The binder covers a patch of an HxlR family transcriptional regulator made up of helices, strands and a proline-rich loop. Positively charged arginine and lysine side chains are scattered across it, among polar and hydrophobic ones.

Target sequence: MAGRAISGPCQAWPEESGFIREVLDRIGDKWTVLVISTLSGSSLRYSDLQASIPGISQRMLTVTLKALERDGMILRTAYPEIPPRVEYELTALGRSLLDSAMALVSWAVAHHEDVGASRRAHEQTGVGREKARAAASEDSPVR

The starting design, a 63-residue minibinder: MRKIIVYDKDFYGPPLKFTYKDKETMYYDGHIYVLKDGEWKIDAMVLDVYQEGDYVIFELLPN

The two are predicted to dock like this:
Amino acid sequence: MAGRAISGPCQAWPEESGFIREVLDRIGDKWTVLVISTLSGSSLRYSDLQASIPGISQRMLTVTLKALERDGMILRTAYPEIPPRVEYELTALGRSLLDSAMALVSWAVAHHEDVGASRRAHEQTGVGREKARAAASEDSPVR
Amino acid sequence: MRKIIVYDKDFYGPPLKFTYKDKETMYYDGHIYVLKDGEWKIDAMVLDVYQEGDYVIFELLPN
Repeated sequence: MAGRAISGPCQAWPEESGFIREVLDRIGDKWTVLVISTLSGSSLRYSDLQASIPGISQRMLTVTLKALERDGMILRTAYPEIPPRVEYELTALGRSLLDSAMALVSWAVAHHEDVGASRRAHEQTGVGREKARAAASEDSPVR
Repeated sequence: MRKIIVYDKDFYGPPLKFTYKDKETMYYDGHIYVLKDGEWKIDAMVLDVYQEGDYVIFELLPN
């Protein structure tokens, strides 16, 4: 945009903007963030991951793990036991993203009440404006 | 997407096992395994498992 300050990551890094969007698309999925943060402490089995992430379906866990493995964020290791033990763990690349993932989780924990309060205030203000407009319309001369 | 369809009375185990296309097959901990040369090898990750009538359906994401 000529003559205007341009802010935002895609304008600041135009050559990387395609990759920035890809990363945001993949990591903007809540299940991706929750899987990465859940693996922060140790390797886990599939069932452990599913149990540790309330509300994740098997479909979403499977799709998320496959995408993370493809992108090099996690490593799947199969141990030759009977039955086999398969575990997932963060790679070095996955760990480098961990701080950002945990920051998002921490923000959600810290601010969910503030968001709730704002929503309630907005609904009350919206209702108040609706009633005020209706009242003004009934009492006002034709404008 | 792949599907495996198994009559529910054909299962044995635990873990849940069945014969599919003449191979011993196992569902365990989010994965499908096939017995090859005395070893259980990962064949697929499981997207969903559900029952329709007398059959259990596995929806799979290939390795």

All structures here, and all verdicts on whether a change strengthens, weakens or preserves binding, are computed rather than measured.

What does D48E do on the binder's fifth strand? The mutant is predicted to bind better than the start and becomes the best design so far. Asp48 only grazes target Gln58 and Arg59, whereas Glu48 forms a salt bridge with Arg59. The charge is unchanged, so the extra methylene probably supplies the reach.

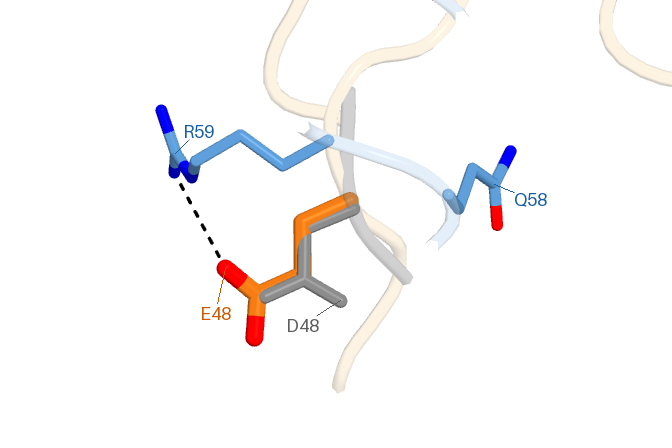
D48E is shown with the old side chain in gray, the new in orange, and target Gln58 and Arg59 in blue. Only one of the repeated predictions is pictured each time, with dashes for its possible hydrogen bonds; only those that persist from model to model count as bonds in the text.

With Glu48 in place, how does I42V+L47E+L61I fare? It is predicted to bind far worse and is dropped. Beforehand, binder Ile42 rests on target Arg76 and Val86, Leu47 on Arg59 and Thr62, and Leu61 on Thr62, Val63 and Lys66. The mutant cannot be placed reliably, so its contacts are unknown. Putting a charge at a packing position is the sharpest chemical change, but this mutant does not isolate it.

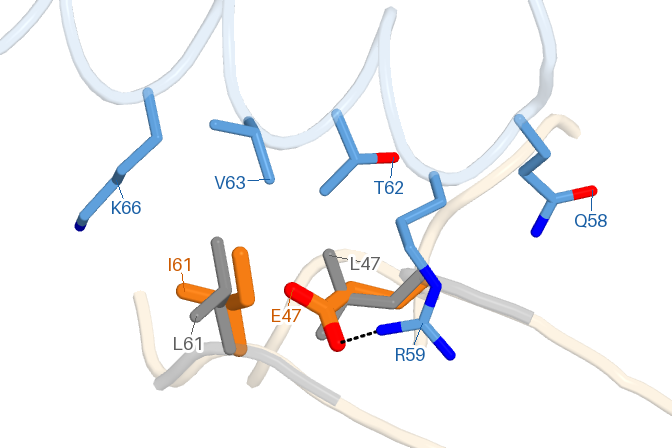
L47E and L61I appear with target Gln58, Arg59, Thr62, Val63 and Lys66.

What follows from G30V+W40N+N63D? Predicted binding is far worse, with no dependable model of the complex, and nothing is kept. In the best design so far, loop residue Gly30 skims target Tyr46 and Gln58, Trp40 lies against target Pro84, and Asn63 hydrogen-bonds to target Arg76. Crowding the loop or losing the aromatic ring against proline could each be costly.

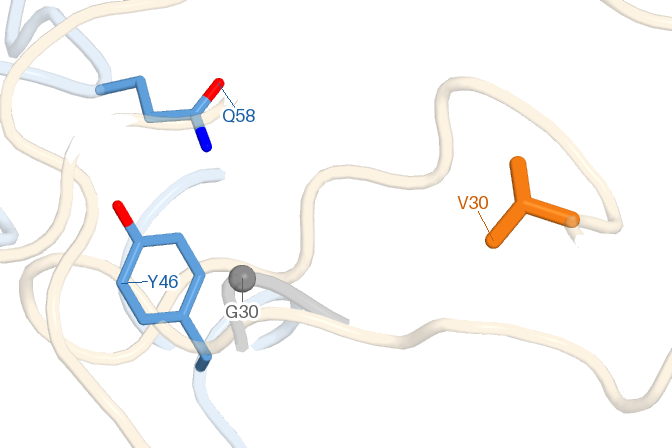
G30V is overlaid on the earlier design's pose, beside target Tyr46 and Gln58.

How does P14E+P15M+Y33F compare? This mutant is predicted to bind better, and all three substitutions carry forward. In the binder's loop, position 14 makes no lasting contact either way, while Met15 lies on target Pro83 as proline did. On the fourth strand, Phe33 keeps tyrosine's contacts with target Pro84 and Val86. Shedding the hydroxyl may suit these nonpolar partners, but the unchanged contacts do not explain the gain.

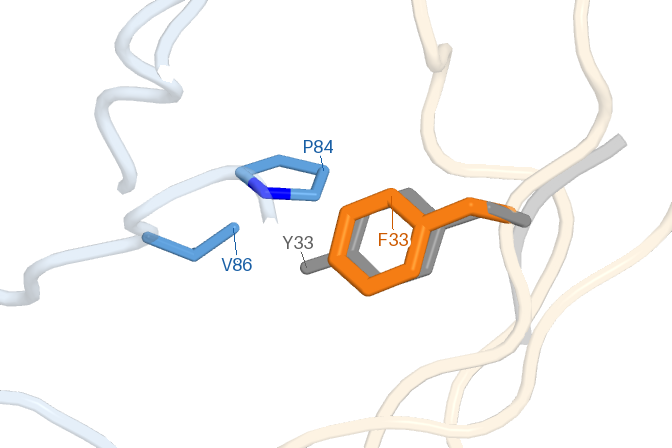
Y33F is shown beside target Pro84 and Val86.

What happens with D29V+F33L+L61Y? The mutant is predicted to bind far worse and is set aside. Binder Asp29, in a loop, forms a salt bridge with target Arg45 and hydrogen-bonds to the backbone and side chain of target Ser47. A valine side chain can do none of this. The other substitutions reshape residues facing target Pro84 and Lys66, however, and without a trustworthy pose the cause stays open.

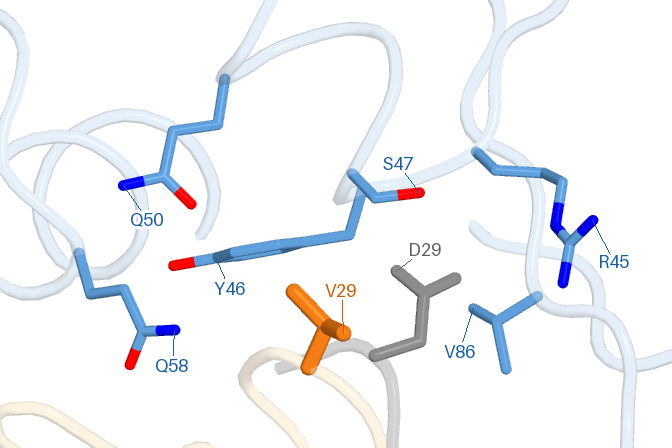
D29V is drawn among target residues including Arg45, Tyr46 and Ser47.

And Y28V+D29M+L61A? Binding is predicted to be far worse, so these are not kept. Binder Met29 leans on target Tyr46 and Ser47 but lacks aspartate's polar bonds. Val28 touches target Pro84 in place of Pro83 and loses tyrosine's hydrogen bond to Arg45. Ala61 retains target Lys66 but not Thr62. New packing, including binder Ile42 against target Ala78, apparently cannot offset these losses.

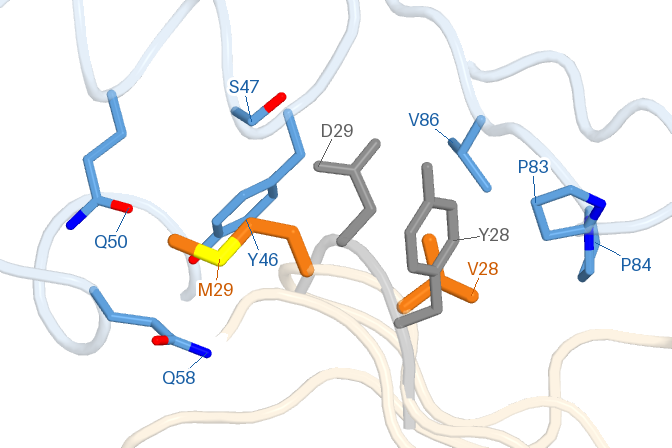
D29M and Y28V appear with target residues including Tyr46, Ser47, Pro83 and Pro84.

What is the effect of M15L+L47I+E48P? The result is predicted to bind far worse and is discarded. Binder Leu15 still meets target Pro83. Ile47 keeps its packing and backbone hydrogen bond with target Arg59 but leaves Thr62, and Pro48 gives up the Arg59 salt bridge. Proline may also distort the strand, although binder Val49 gains a backbone hydrogen bond to target Gln58.

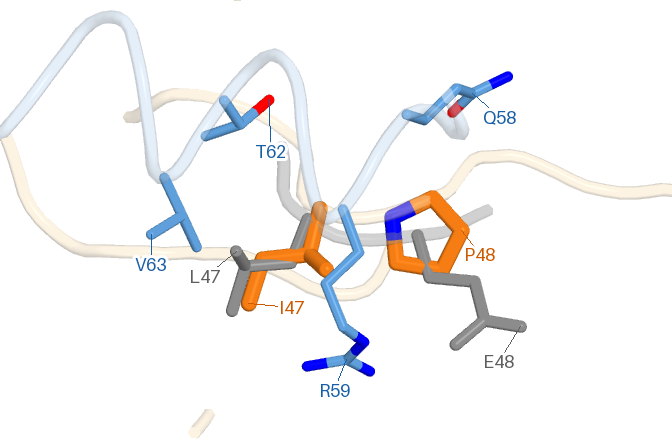
L47I and E48P are shown with target Gln58, Arg59, Thr62 and Val63.

What does P62D do on the sixth strand? Predicted binding is about the same, and the binder keeps Pro62. The proline has no persistent target contact, and aspartate only brushes target Lys66. Despite the opposite charges, so slight an encounter seems to add little.

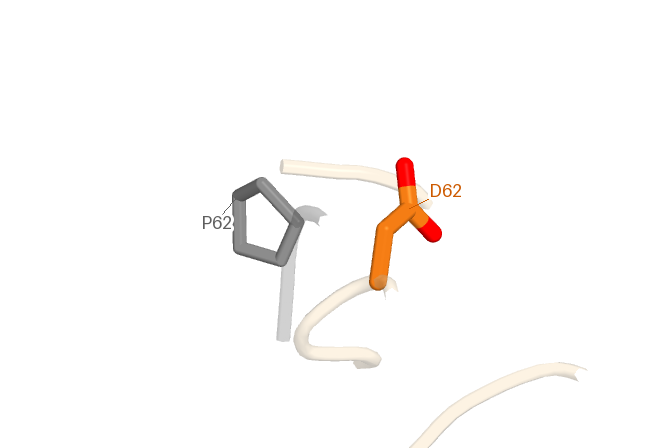
P62D is shown with no target residue near enough to draw.

How does L47H fare? It is predicted to bind far worse, so Leu47 stays. Histidine preserves the backbone hydrogen bond and packing with target Arg59, and even adds a hydrogen bond to it, but loses contact with target Thr62. Ile47 loses that contact too, suggesting that leucine's nonpolar shape, spanning both residues, matters more than an extra polar bond.

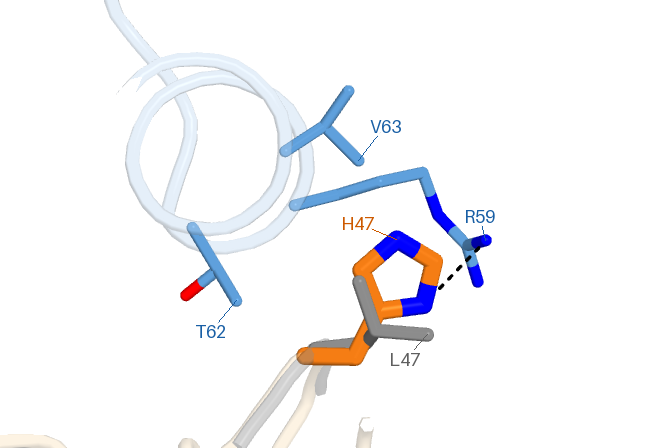
L47H appears beside target Arg59, Thr62 and Val63.

What comes of Y27F+D29S+E48K? This mutant is predicted to bind far worse and is rejected; its placement is uncertain. Binder Tyr27 has only a glancing contact with target Gln58 to lose. The likelier costs are electrostatic: Ser29 removes the charge paired with target Arg45, and Lys48 puts a positive charge where glutamate pairs with target Arg59.

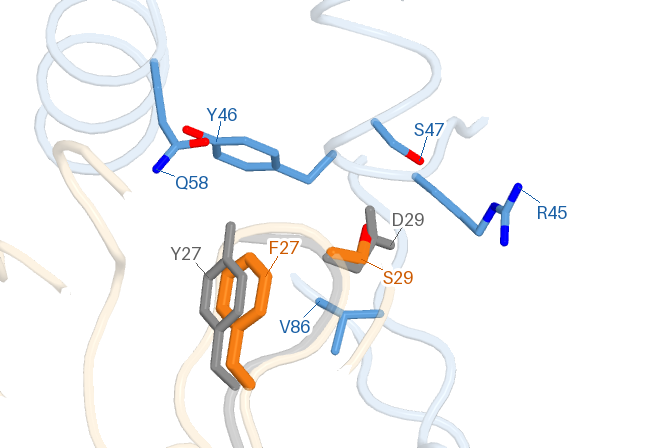
D29S and Y27F are drawn with target Arg45, Tyr46, Ser47, Gln58 and Val86.

What about L61I alone? Binding is predicted to be essentially unchanged, and Leu61 remains. Leucine contacts target Thr62 and Lys66, while isoleucine keeps only Lys66. Binder Asn63 gains a backbone hydrogen bond to that lysine, which may compensate.

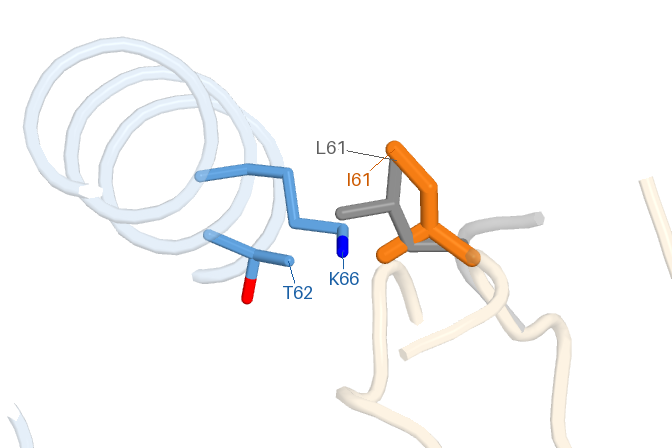
L61I is shown beside target Thr62 and Lys66.

How does F33K+V46K+L61S turn out? It is predicted to bind far worse, yields no reliable pose and is dropped. Lysines replace binder Phe33, which covers target Pro84 and Val86, and binder Val46, whose backbone bonds to target Thr62. Serine removes most of the nonpolar bulk at position 61. Lost packing and added positive charge near a basic surface are both plausible causes.

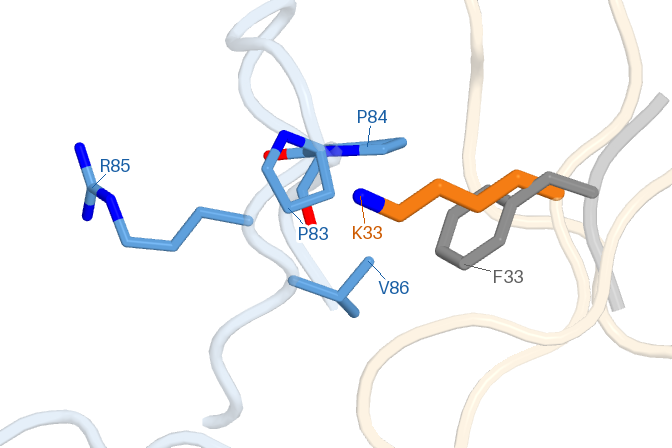
F33K is overlaid on the earlier design's pose, with target Pro83, Pro84, Arg85 and Val86.

What does D29I+M45G+V49H bring? Predicted binding is far worse, and the best design so far stands. Ile29 cannot reproduce aspartate's bonds to target Arg45 and Ser47, and Gly45 deletes a side chain resting on target Thr62 and Leu65. Binder Val49 scarcely reaches target Gln58 to begin with. No convincing complex emerges, so the blame cannot be divided.

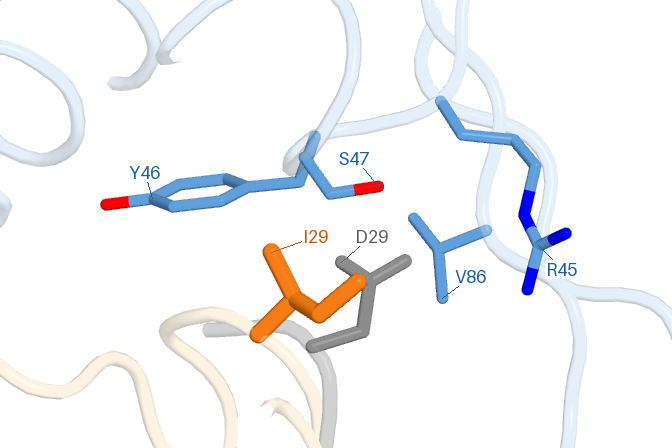
D29I appears with target Arg45, Tyr46, Ser47 and Val86.

How does K21E+I42V+L61I compare? It is predicted to bind about equally well and is not adopted. Binder loop position 21 has no stable contact before or after. Val42 keeps target Arg76 but loses Val86, Ile61 adds target Val63 to Thr62 and Lys66, and binder Met26 leaves target Pro83. Since I42V and L61I are tolerated here, L47E becomes the main suspect in I42V+L47E+L61I.

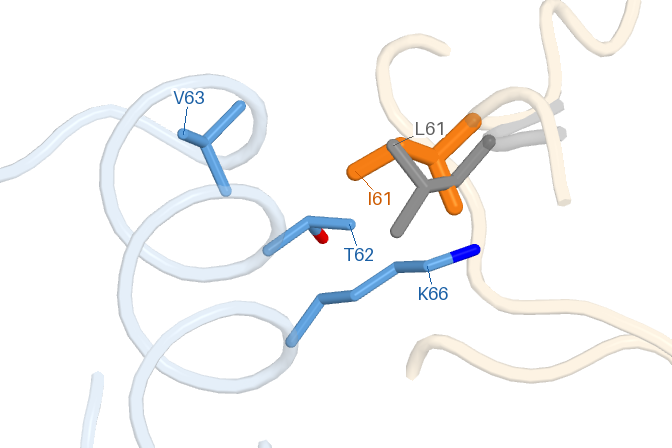
L61I is drawn with target Thr62, Val63 and Lys66.

What results from F33Y+I42V+E59S? The mutant is predicted to bind far worse and is not kept. Binder Tyr33 still covers target Pro84 and Val86, but Val42 hardly reaches target Arg76 and Val86, and Met26 again leaves target Pro83. Ser59 loses glutamate's salt bridge to target Arg59. Tyr33 and Val42 are each tolerated in other designs, so that bridge is the likeliest loss, though the effects may combine.

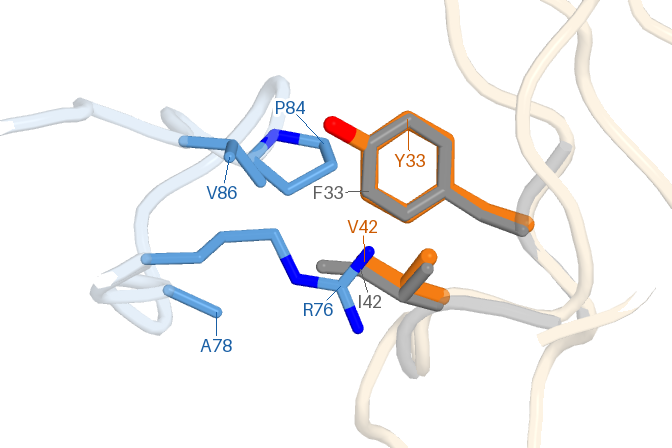
F33Y and I42V appear with target Arg76, Ala78, Pro84 and Val86.

What happens with Y12D+E52D+P62D? It is predicted to bind better, and all three substitutions are kept. Binder positions 12, in a loop, and 52, on the fifth strand, make no lasting contact before or after. Asp62, unlike proline, forms a backbone hydrogen bond to target Lys66. P62D alone makes little difference, so it cannot simply take the credit; greater overall negative charge may help against this basic patch.

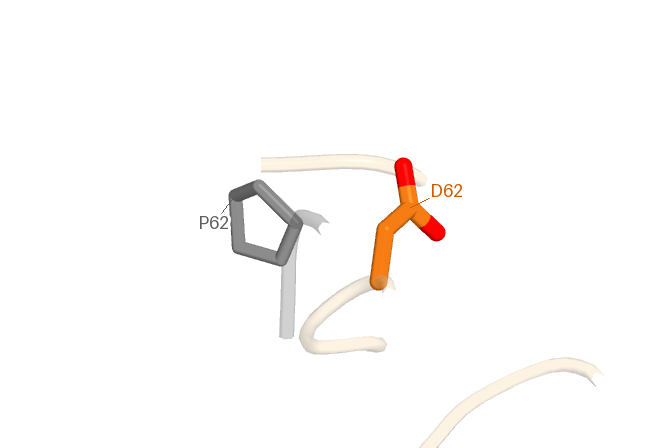
P62D is shown without target residues, none being close enough to draw.

The best design overall carries Y12D+P14E+P15M+Y33F+D48E+E52D+P62D. It is predicted to bind far better than the start, with a confidently modelled interface.

Final sequence: MRKIIVYDKDFDGEMLKFTYKDKETMYYDGHIFVLKDGEWKIDAMVLEVYQDGDYVIFELLDN

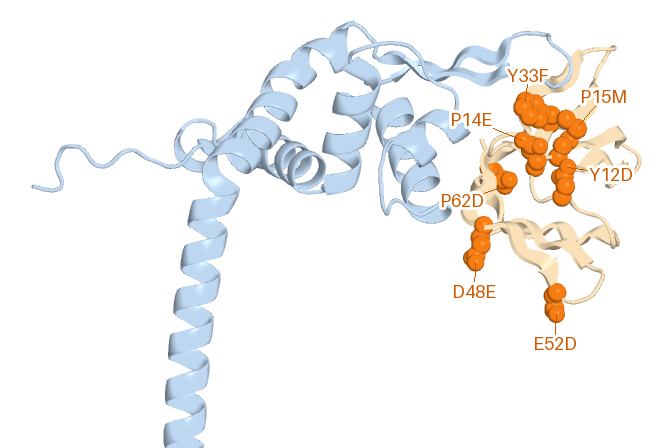
The whole final complex shows the target in pale blue, the binder in pale orange, and side chains that differ from the start as orange spheres.

The predictions favor a binder that meets this target's arginines with acidic side chains: Asp29 for target Arg45 and nearby Ser47, and Glu48 and Glu59 for target Arg59. They also favor binder Leu47, bonded to the Arg59 backbone and lying across target Arg59 and Thr62. Positions 47 and 48 have support from single substitutions, whereas 29 and 59 are inferred from combinations.

Around these, the favored design places aromatic Phe33 and Trp40 against target Pro84, and nonpolar Met45 against target Thr62 and Leu65. Binder position 61 accepts leucine or isoleucine, and position 42 tolerates valine in at least one setting. The predictions argue against polar replacements for Leu47 and, less directly, against removing the interface acids, stripping away nonpolar packing or adding lysines along this positively charged surface.